# Fitting a three-helix minibinder to a plant cyclin

A tryptophan in a lysine-rich loop is the landmark of this site on a B-like cyclin from Pentapetalae, a group of flowering plants. The sequence used here may be just one domain of the protein. The binder has 79 residues in three helices.

Target sequence: MGVLNFEIGTTNIAFLFLEDLWIQFKKVAKVGELISIETCMEIMDLLYEKDEMSFLFRSPHSLSASILVASYVMAVPKQKWGFPVLAWVNFVTSHKEQDILKMAIEILKHVLEPS

Starting binder: PSIDDRKERVQEGYEYLENRLKKVEKEPNPSARAARLLKEADELDKKAEKEEDEEDREIAEEGAEFYKFPAKIILKRAQ

Every structure here is computed, and each swap's effect is inferred from a predicted interface rather than measured.

The landmark is the target's W81. Binder helix 1 lies beside it, along target helices that carry V73, M74 and the stretch from L101 to L112. Helix 3 runs from the target's K30 past F83 and P84 to F91, while helix 2 reaches N90 and E97. Each mutant is built on, and compared with, the best binder so far, called the working design.

## The middle of helix 1

Q: What happens with L to W at position 17?

A: The mutant is predicted to bind far worse, and it is dropped. The binder's L17 nestles among the target's V69, V73, L101, A104 and I105, and with tryptophan there the model cannot place the binder with confidence. Both side chains are hydrophobic, so the likely trouble is that a broad, rigid double ring does not fit this pocket.

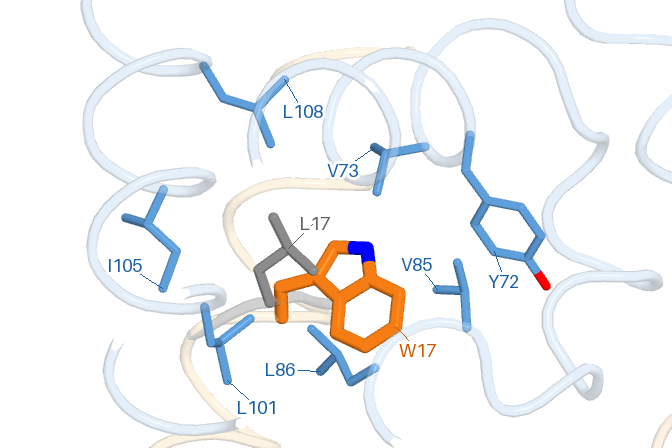
L to W at position 17 near target V73, L86, L101 and I105, with the old side chain in gray, the new one in orange and target residues in blue. Here and below, any dashes link polar atoms that lie close in one sampled model; the text counts only contacts that most of the models share.

Q: What about L to W at position 21, together with D to Q at position 56 in helix 3?

A: Predicted affinity is much lower, so neither swap is kept. The binder's L21 lies against target Q98, L101, K102 and I105, and its D56 forms a salt bridge with target K80. No reliable complex emerges for the mutant. Crowding by tryptophan, the loss of a charge pair, or both could be responsible.

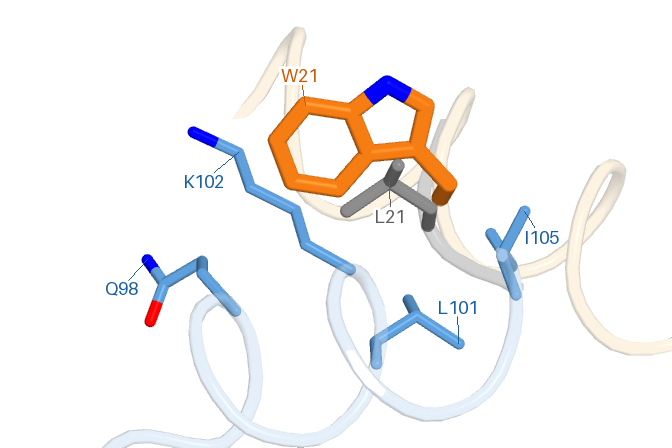
L to W at position 21, with target Q98, L101, K102 and I105.

## Along helices 1 and 3

Q: How does the binder take E to Q at position 62, in helix 3?

A: The swap is predicted to be neutral, and the working design stands. The glutamate rests on target A29 and F83 and hydrogen-bonds to the backbone of K30. Glutamine gives up that packing but bonds to the backbones of both V28 and K30, which suggests that a polar group serves here without a charge. Far away, the binder's I3 and R6 lose their target contacts.

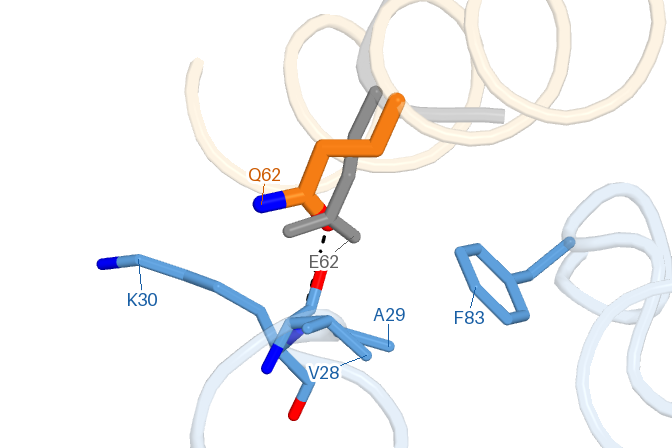
E to Q at position 62, with target V28, A29, K30 and F83.

Q: And Y to F at position 16, in helix 1?

A: The modelled interface is about as good as before, and the swap is set aside. Either ring sits against the target's V73 and W81, so the tyrosine hydroxyl seems to add little on this nonpolar surface. The contacts of binder I3 and R6 disappear again.

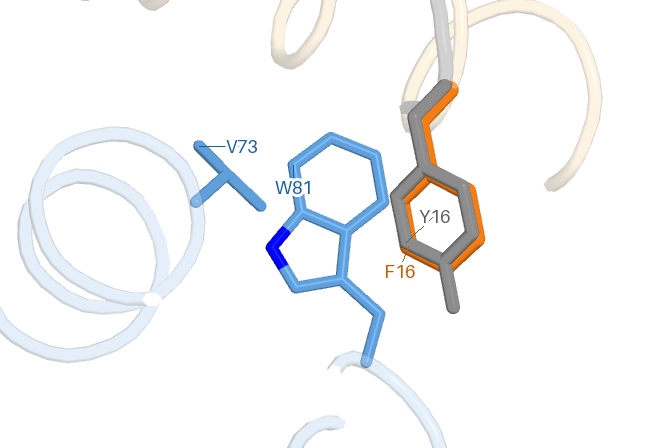
Y to F at position 16, with target V73 and W81.

Q: What comes of pairing L to F at position 21 with Y to M at position 67, in helix 3?

A: Predicted affinity hardly moves, and the working design stays. The binder's F21 meets the same target residues as leucine did, and M67 takes over the tyrosine's contact with target P84. Both positions appear to accept another sizeable hydrophobic group. If tryptophan caused the earlier loss at position 21, the limit lies beyond a single ring.

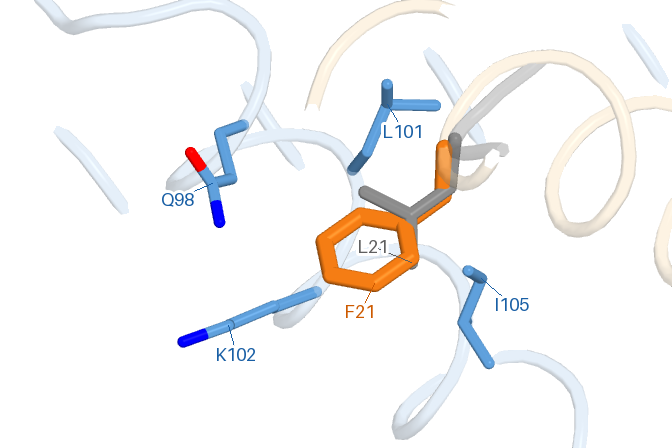
L to F at position 21, with target Q98, L101, K102 and I105.

Q: What does R to E at position 6, early in helix 1, do?

A: The mutant is predicted to bind about equally well and is not adopted. Arginine hydrogen-bonds to the target's T39, whereas glutamate finds no lasting partner. Binder I3 also leaves target E42 and V111. Since even a charge reversal passes, this tip of the helix probably contributes little.

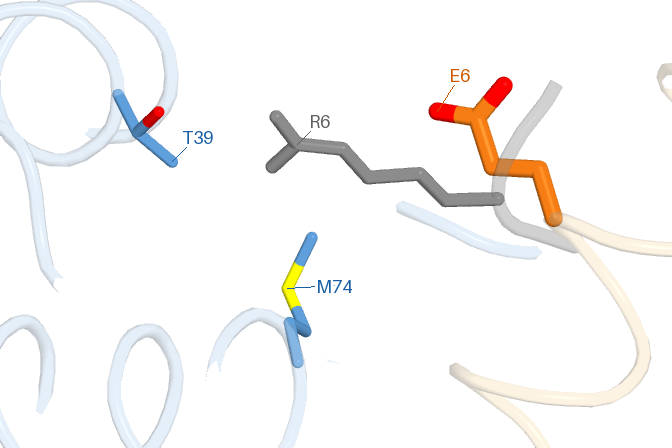
R to E at position 6, with target T39 and M74.

Q: One turn along, how does V to A at position 10 fare?

A: It is predicted to be neutral, so valine stays. The smaller alanine no longer reaches target L108 but still touches M74, V111 and L112. The binder's Q11 and Y14 now meet target L112 as well, which may offset the lost packing.

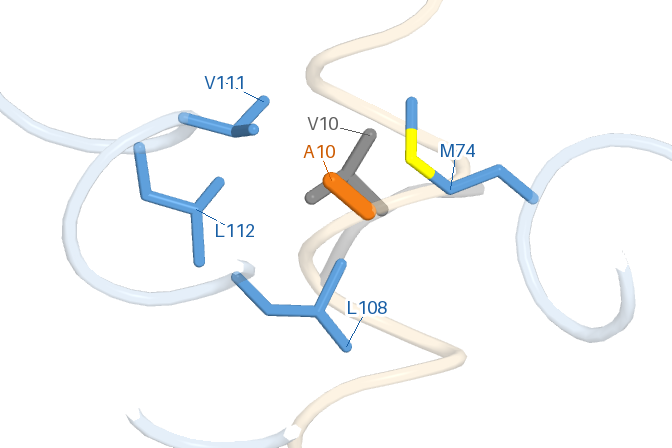
V to A at position 10, with target M74, L108, V111 and L112.

Q: What follows from L to K at position 17 with F to H at position 66, in helix 3?

A: The modelled interface deteriorates sharply, and both swaps are discarded. The model finds no convincing placement for this binder. Lysine would bring a charge into the leucine's greasy pocket, and histidine would put a polar ring where phenylalanine lies on target F83, P84 and W88. Either could be costly, and this mutant cannot separate them.

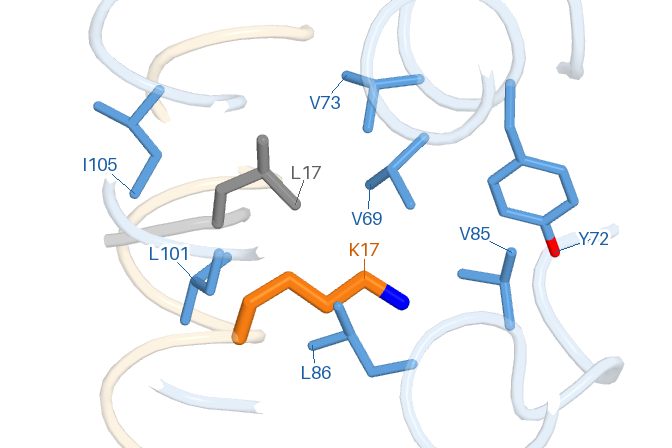
L to K at position 17, with target V69, V73, L86, L101 and I105.

## Near the target's F91 and M74

Q: What is the effect of P to K at position 70, in helix 3?

A: This mutant is predicted to bind far more tightly and becomes the working design. Proline makes no consistent contact with the target, whereas lysine lies along target N90 and F91 and hydrogen-bonds to N90. Binder F66 also gains target A87, although a few contacts go, including the salt bridge from binder R33 to target E97. Proline lacks the backbone NH that a helix uses for hydrogen bonding, so its removal may matter as much as the new contacts.

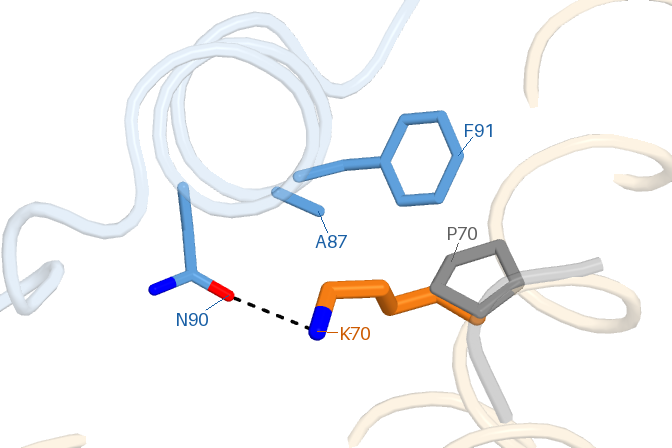
P to K at position 70, with target A87, N90 and F91.

Q: With K70 in place, what do R to L at position 9 and Y to F at position 16 do together?

A: The pair is predicted to be deleterious and is left behind. The binder's R9 leans on target M74 and hydrogen-bonds to the backbones of M74 and A75, while leucine only grazes V73 and M74. Binder F16 keeps target W81 but loses V73. Because the swap at 16 was neutral alone on the earlier design, the shorter, uncharged side chain at 9 is the likelier cause.

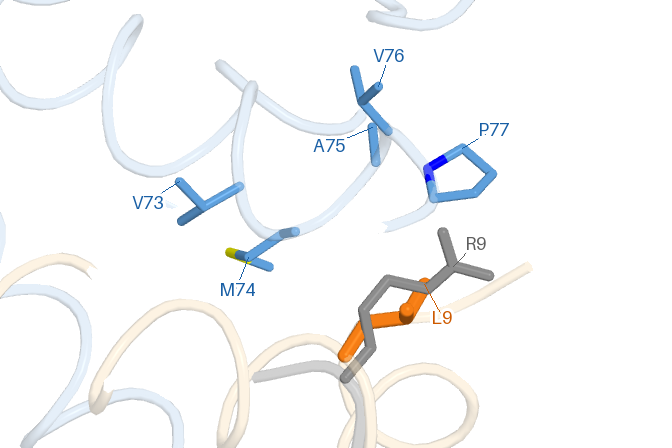
R to L at position 9, with target V73, M74, A75, V76 and P77.

Q: What about R to K at position 9, combined with K to L at position 70?

A: Predicted affinity is essentially unchanged, so the working design keeps R9 and K70. The binder's K9 still rests on target M74, without the backbone hydrogen bonds. Its L70 trades target N90 and F91 for A87, and its R33 regains N90 and E97. Unless these effects cancel, neither original side chain's hydrogen bonding is essential. A long, positive residue may suffice at 9, and the gain at 70 may come largely from replacing proline with a helix-friendly residue that reaches the target.

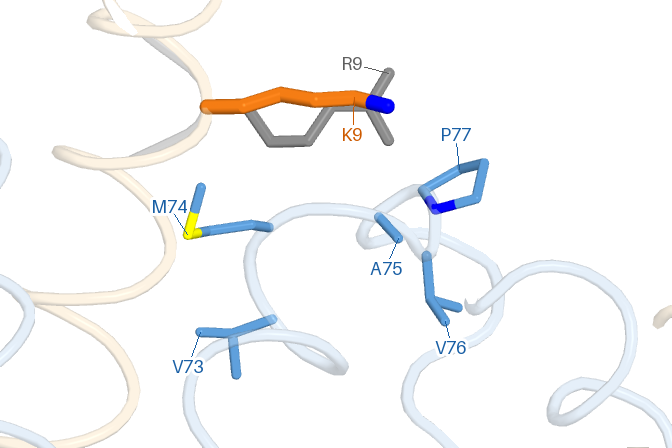
R to K at position 9, with target V73, M74, A75, V76 and P77.

## Across the binder's face

Q: How does the binder respond to E to P at position 18, in helix 1, plus E to L at position 51, in a loop?

A: It is predicted to bind much more weakly, and the pair is rejected. Binder position 18 touches target I105 either way, and position 51 has no steady contact before or after. Along helix 1, however, R9 loses its hydrogen bond to target M74, Y16 loses V73 and L17 loses V69. That pattern suggests proline distorts the helix, though the loop swap may contribute.

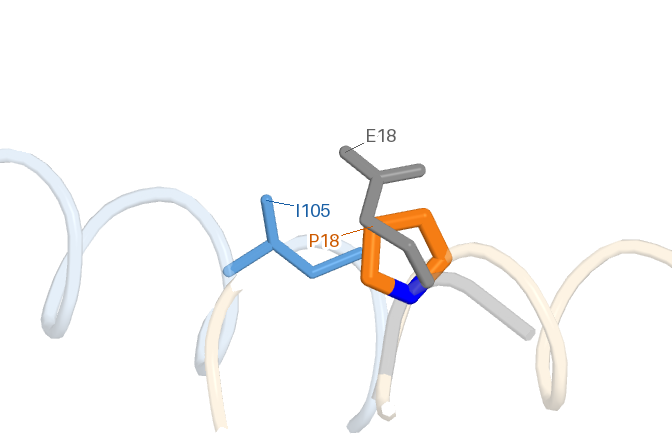
E to P at position 18, with target I105.

Q: What happens with Y to F at position 14 and Y to F at position 67?

A: The mutant is predicted to bind worse, so both tyrosines remain. The binder's ring at 14 still lies on target I105, L108 and K109, and the ring at 67 still lies on P84. The contacts do not explain the loss, and it cannot be assigned to either hydroxyl.

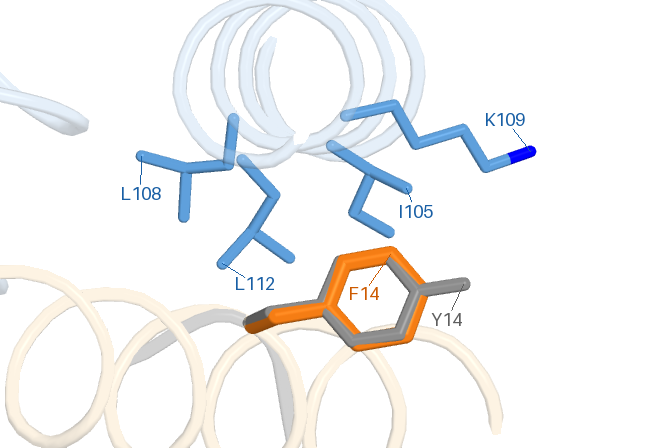
Y to F at position 14, with target I105, L108, K109 and L112.

Q: What does G to L at position 63, in helix 3, bring?

A: Predicted affinity is lower, and glycine stays. Glycine only brushes target G82, F83 and P84, while leucine presses against P84, A87, W88 and F91. Binder helix 2 gains contacts, but on helix 1, R9 loses its hydrogen bond to target M74, Y16 loses V73 and V24 loses L101. The added bulk seems to shift the binder, improving local packing at the expense of the overall fit.

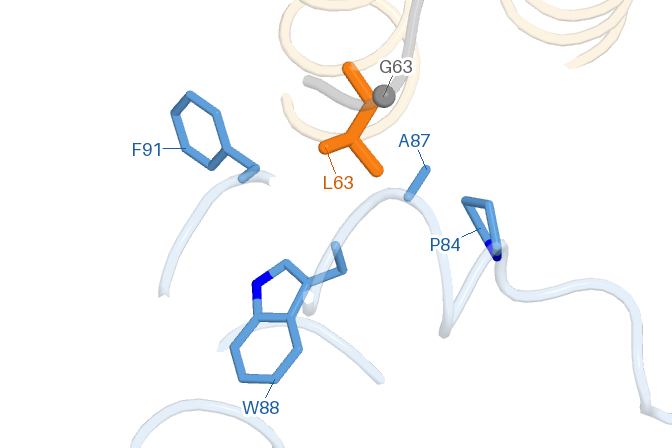
G to L at position 63, with the old binder laid onto the new pose beside target P84, A87, W88 and F91.

Q: What comes of Y to F at position 16 alongside L to Y at position 37, in helix 2?

A: The modelled interface improves, and both swaps enter the working design. Binder F16 holds target V73 and W81 as tyrosine did. L37 has no regular partner on the target, but the longer Y37 lies against A87 and E97 and hydrogen-bonds to E97. Binder R20 loses target L86, and K70 packs less on N90. Given the earlier results with F16, Y37 is the more plausible source of the gain, though it is never tested alone.

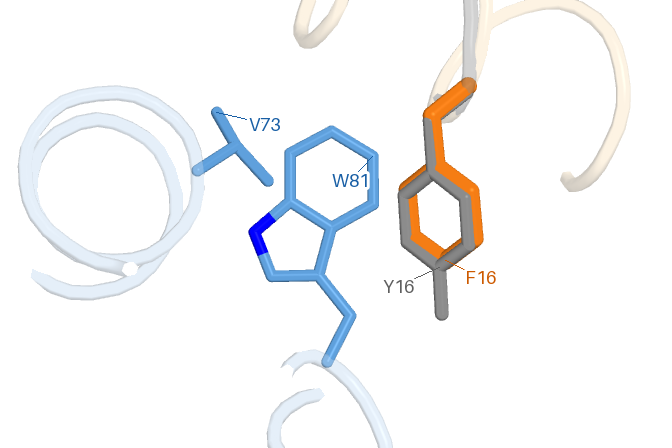
Y to F at position 16, with target V73 and W81.

Q: How does G to L at position 13, in helix 1, turn out?

A: The swap is predicted to be strongly deleterious and is not kept. Glycine lightly touches target V73, W81 and L108, and leucine packs against V73 and W81. Its binder neighbours lose out: R9 drops its hydrogen bond to target A75, V10 leaves V111 and Y14 leaves L108. Glycine probably lets the helix lie close to the target, while leucine wedges it away.

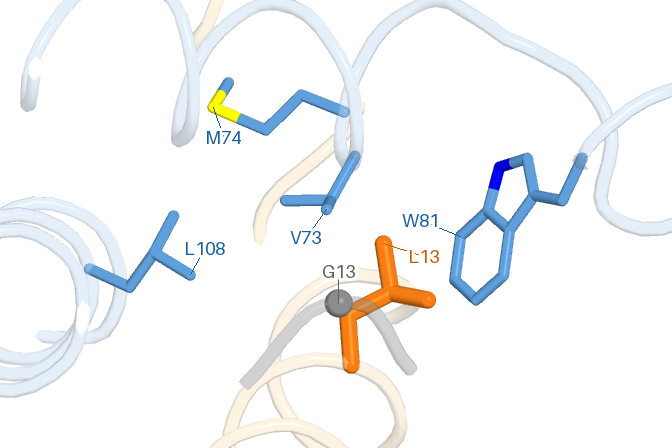
G to L at position 13, with target V73, M74, W81 and L108.

Q: And Q to V at position 11, in the same helix?

A: The mutant is predicted to bind about as well, leaving the working design unchanged. Glutamine skims the target's L112, and valine settles against it. This extra hydrophobic contact at the rim seems to count for little.

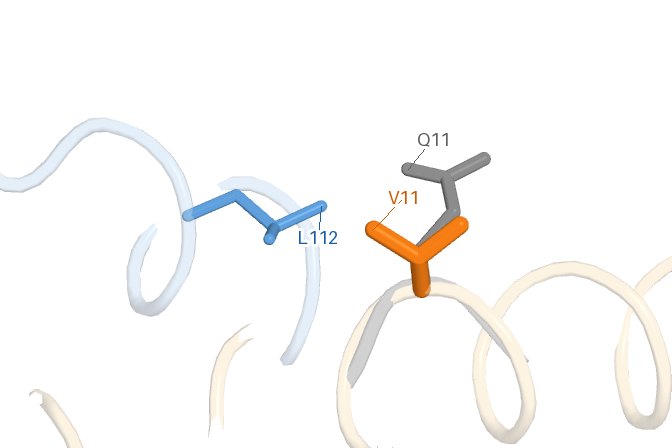
Q to V at position 11, with target L112.

## What this target asks of a binder

The best design carries P to K at position 70, Y to F at position 16 and L to Y at position 37. It is predicted to bind far better than the starting binder, with a confidently modelled interface.

Final binder: PSIDDRKERVQEGYEFLENRLKKVEKEPNPSARAARYLKEADELDKKAEKEEDEEDREIAEEGAEFYKFKAKIILKRAQ

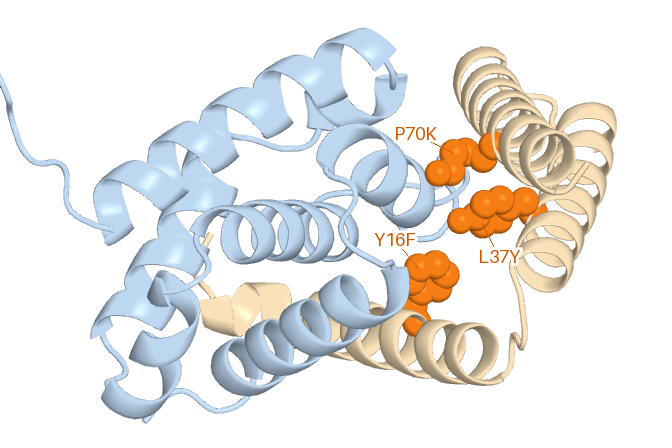
The whole final complex, with the target in pale blue, the binder in pale orange and the side chains that differ from the start as orange spheres.

The predictions favor a hydrophobic stripe on binder helix 1. At its centre, leucine at 17 fills the pocket formed by target V69, V73, L101, A104 and I105. Around it, position 10 takes valine or alanine, 16 takes either tyrosine or phenylalanine against target W81, and 21 takes leucine or phenylalanine. A long, positive side chain suits position 9, beside target M74.

On helix 3, the modelled interface rests on binder F66 against target F83, P84, A87, W88 and F91, with lysine or apparently leucine preferred to proline at 70. On helix 2, tyrosine at 37 appears to suit target E97. Binder D56 and E58 pair with target K80 and K30, though neither is tested alone. Positions 6, 11 and 62 tolerate the swaps tried.

The predictions argue against tryptophan at 17 and against leucine in place of the glycines at 13 and 63, where the target seems to need room. With less certainty, since these swaps come in pairs, they also discourage a charge at 17, a polar ring at 66, proline within helix 1, leucine at 9, tryptophan at 21 combined with loss of the charge at 56, and removing the hydroxyls at both 14 and 67.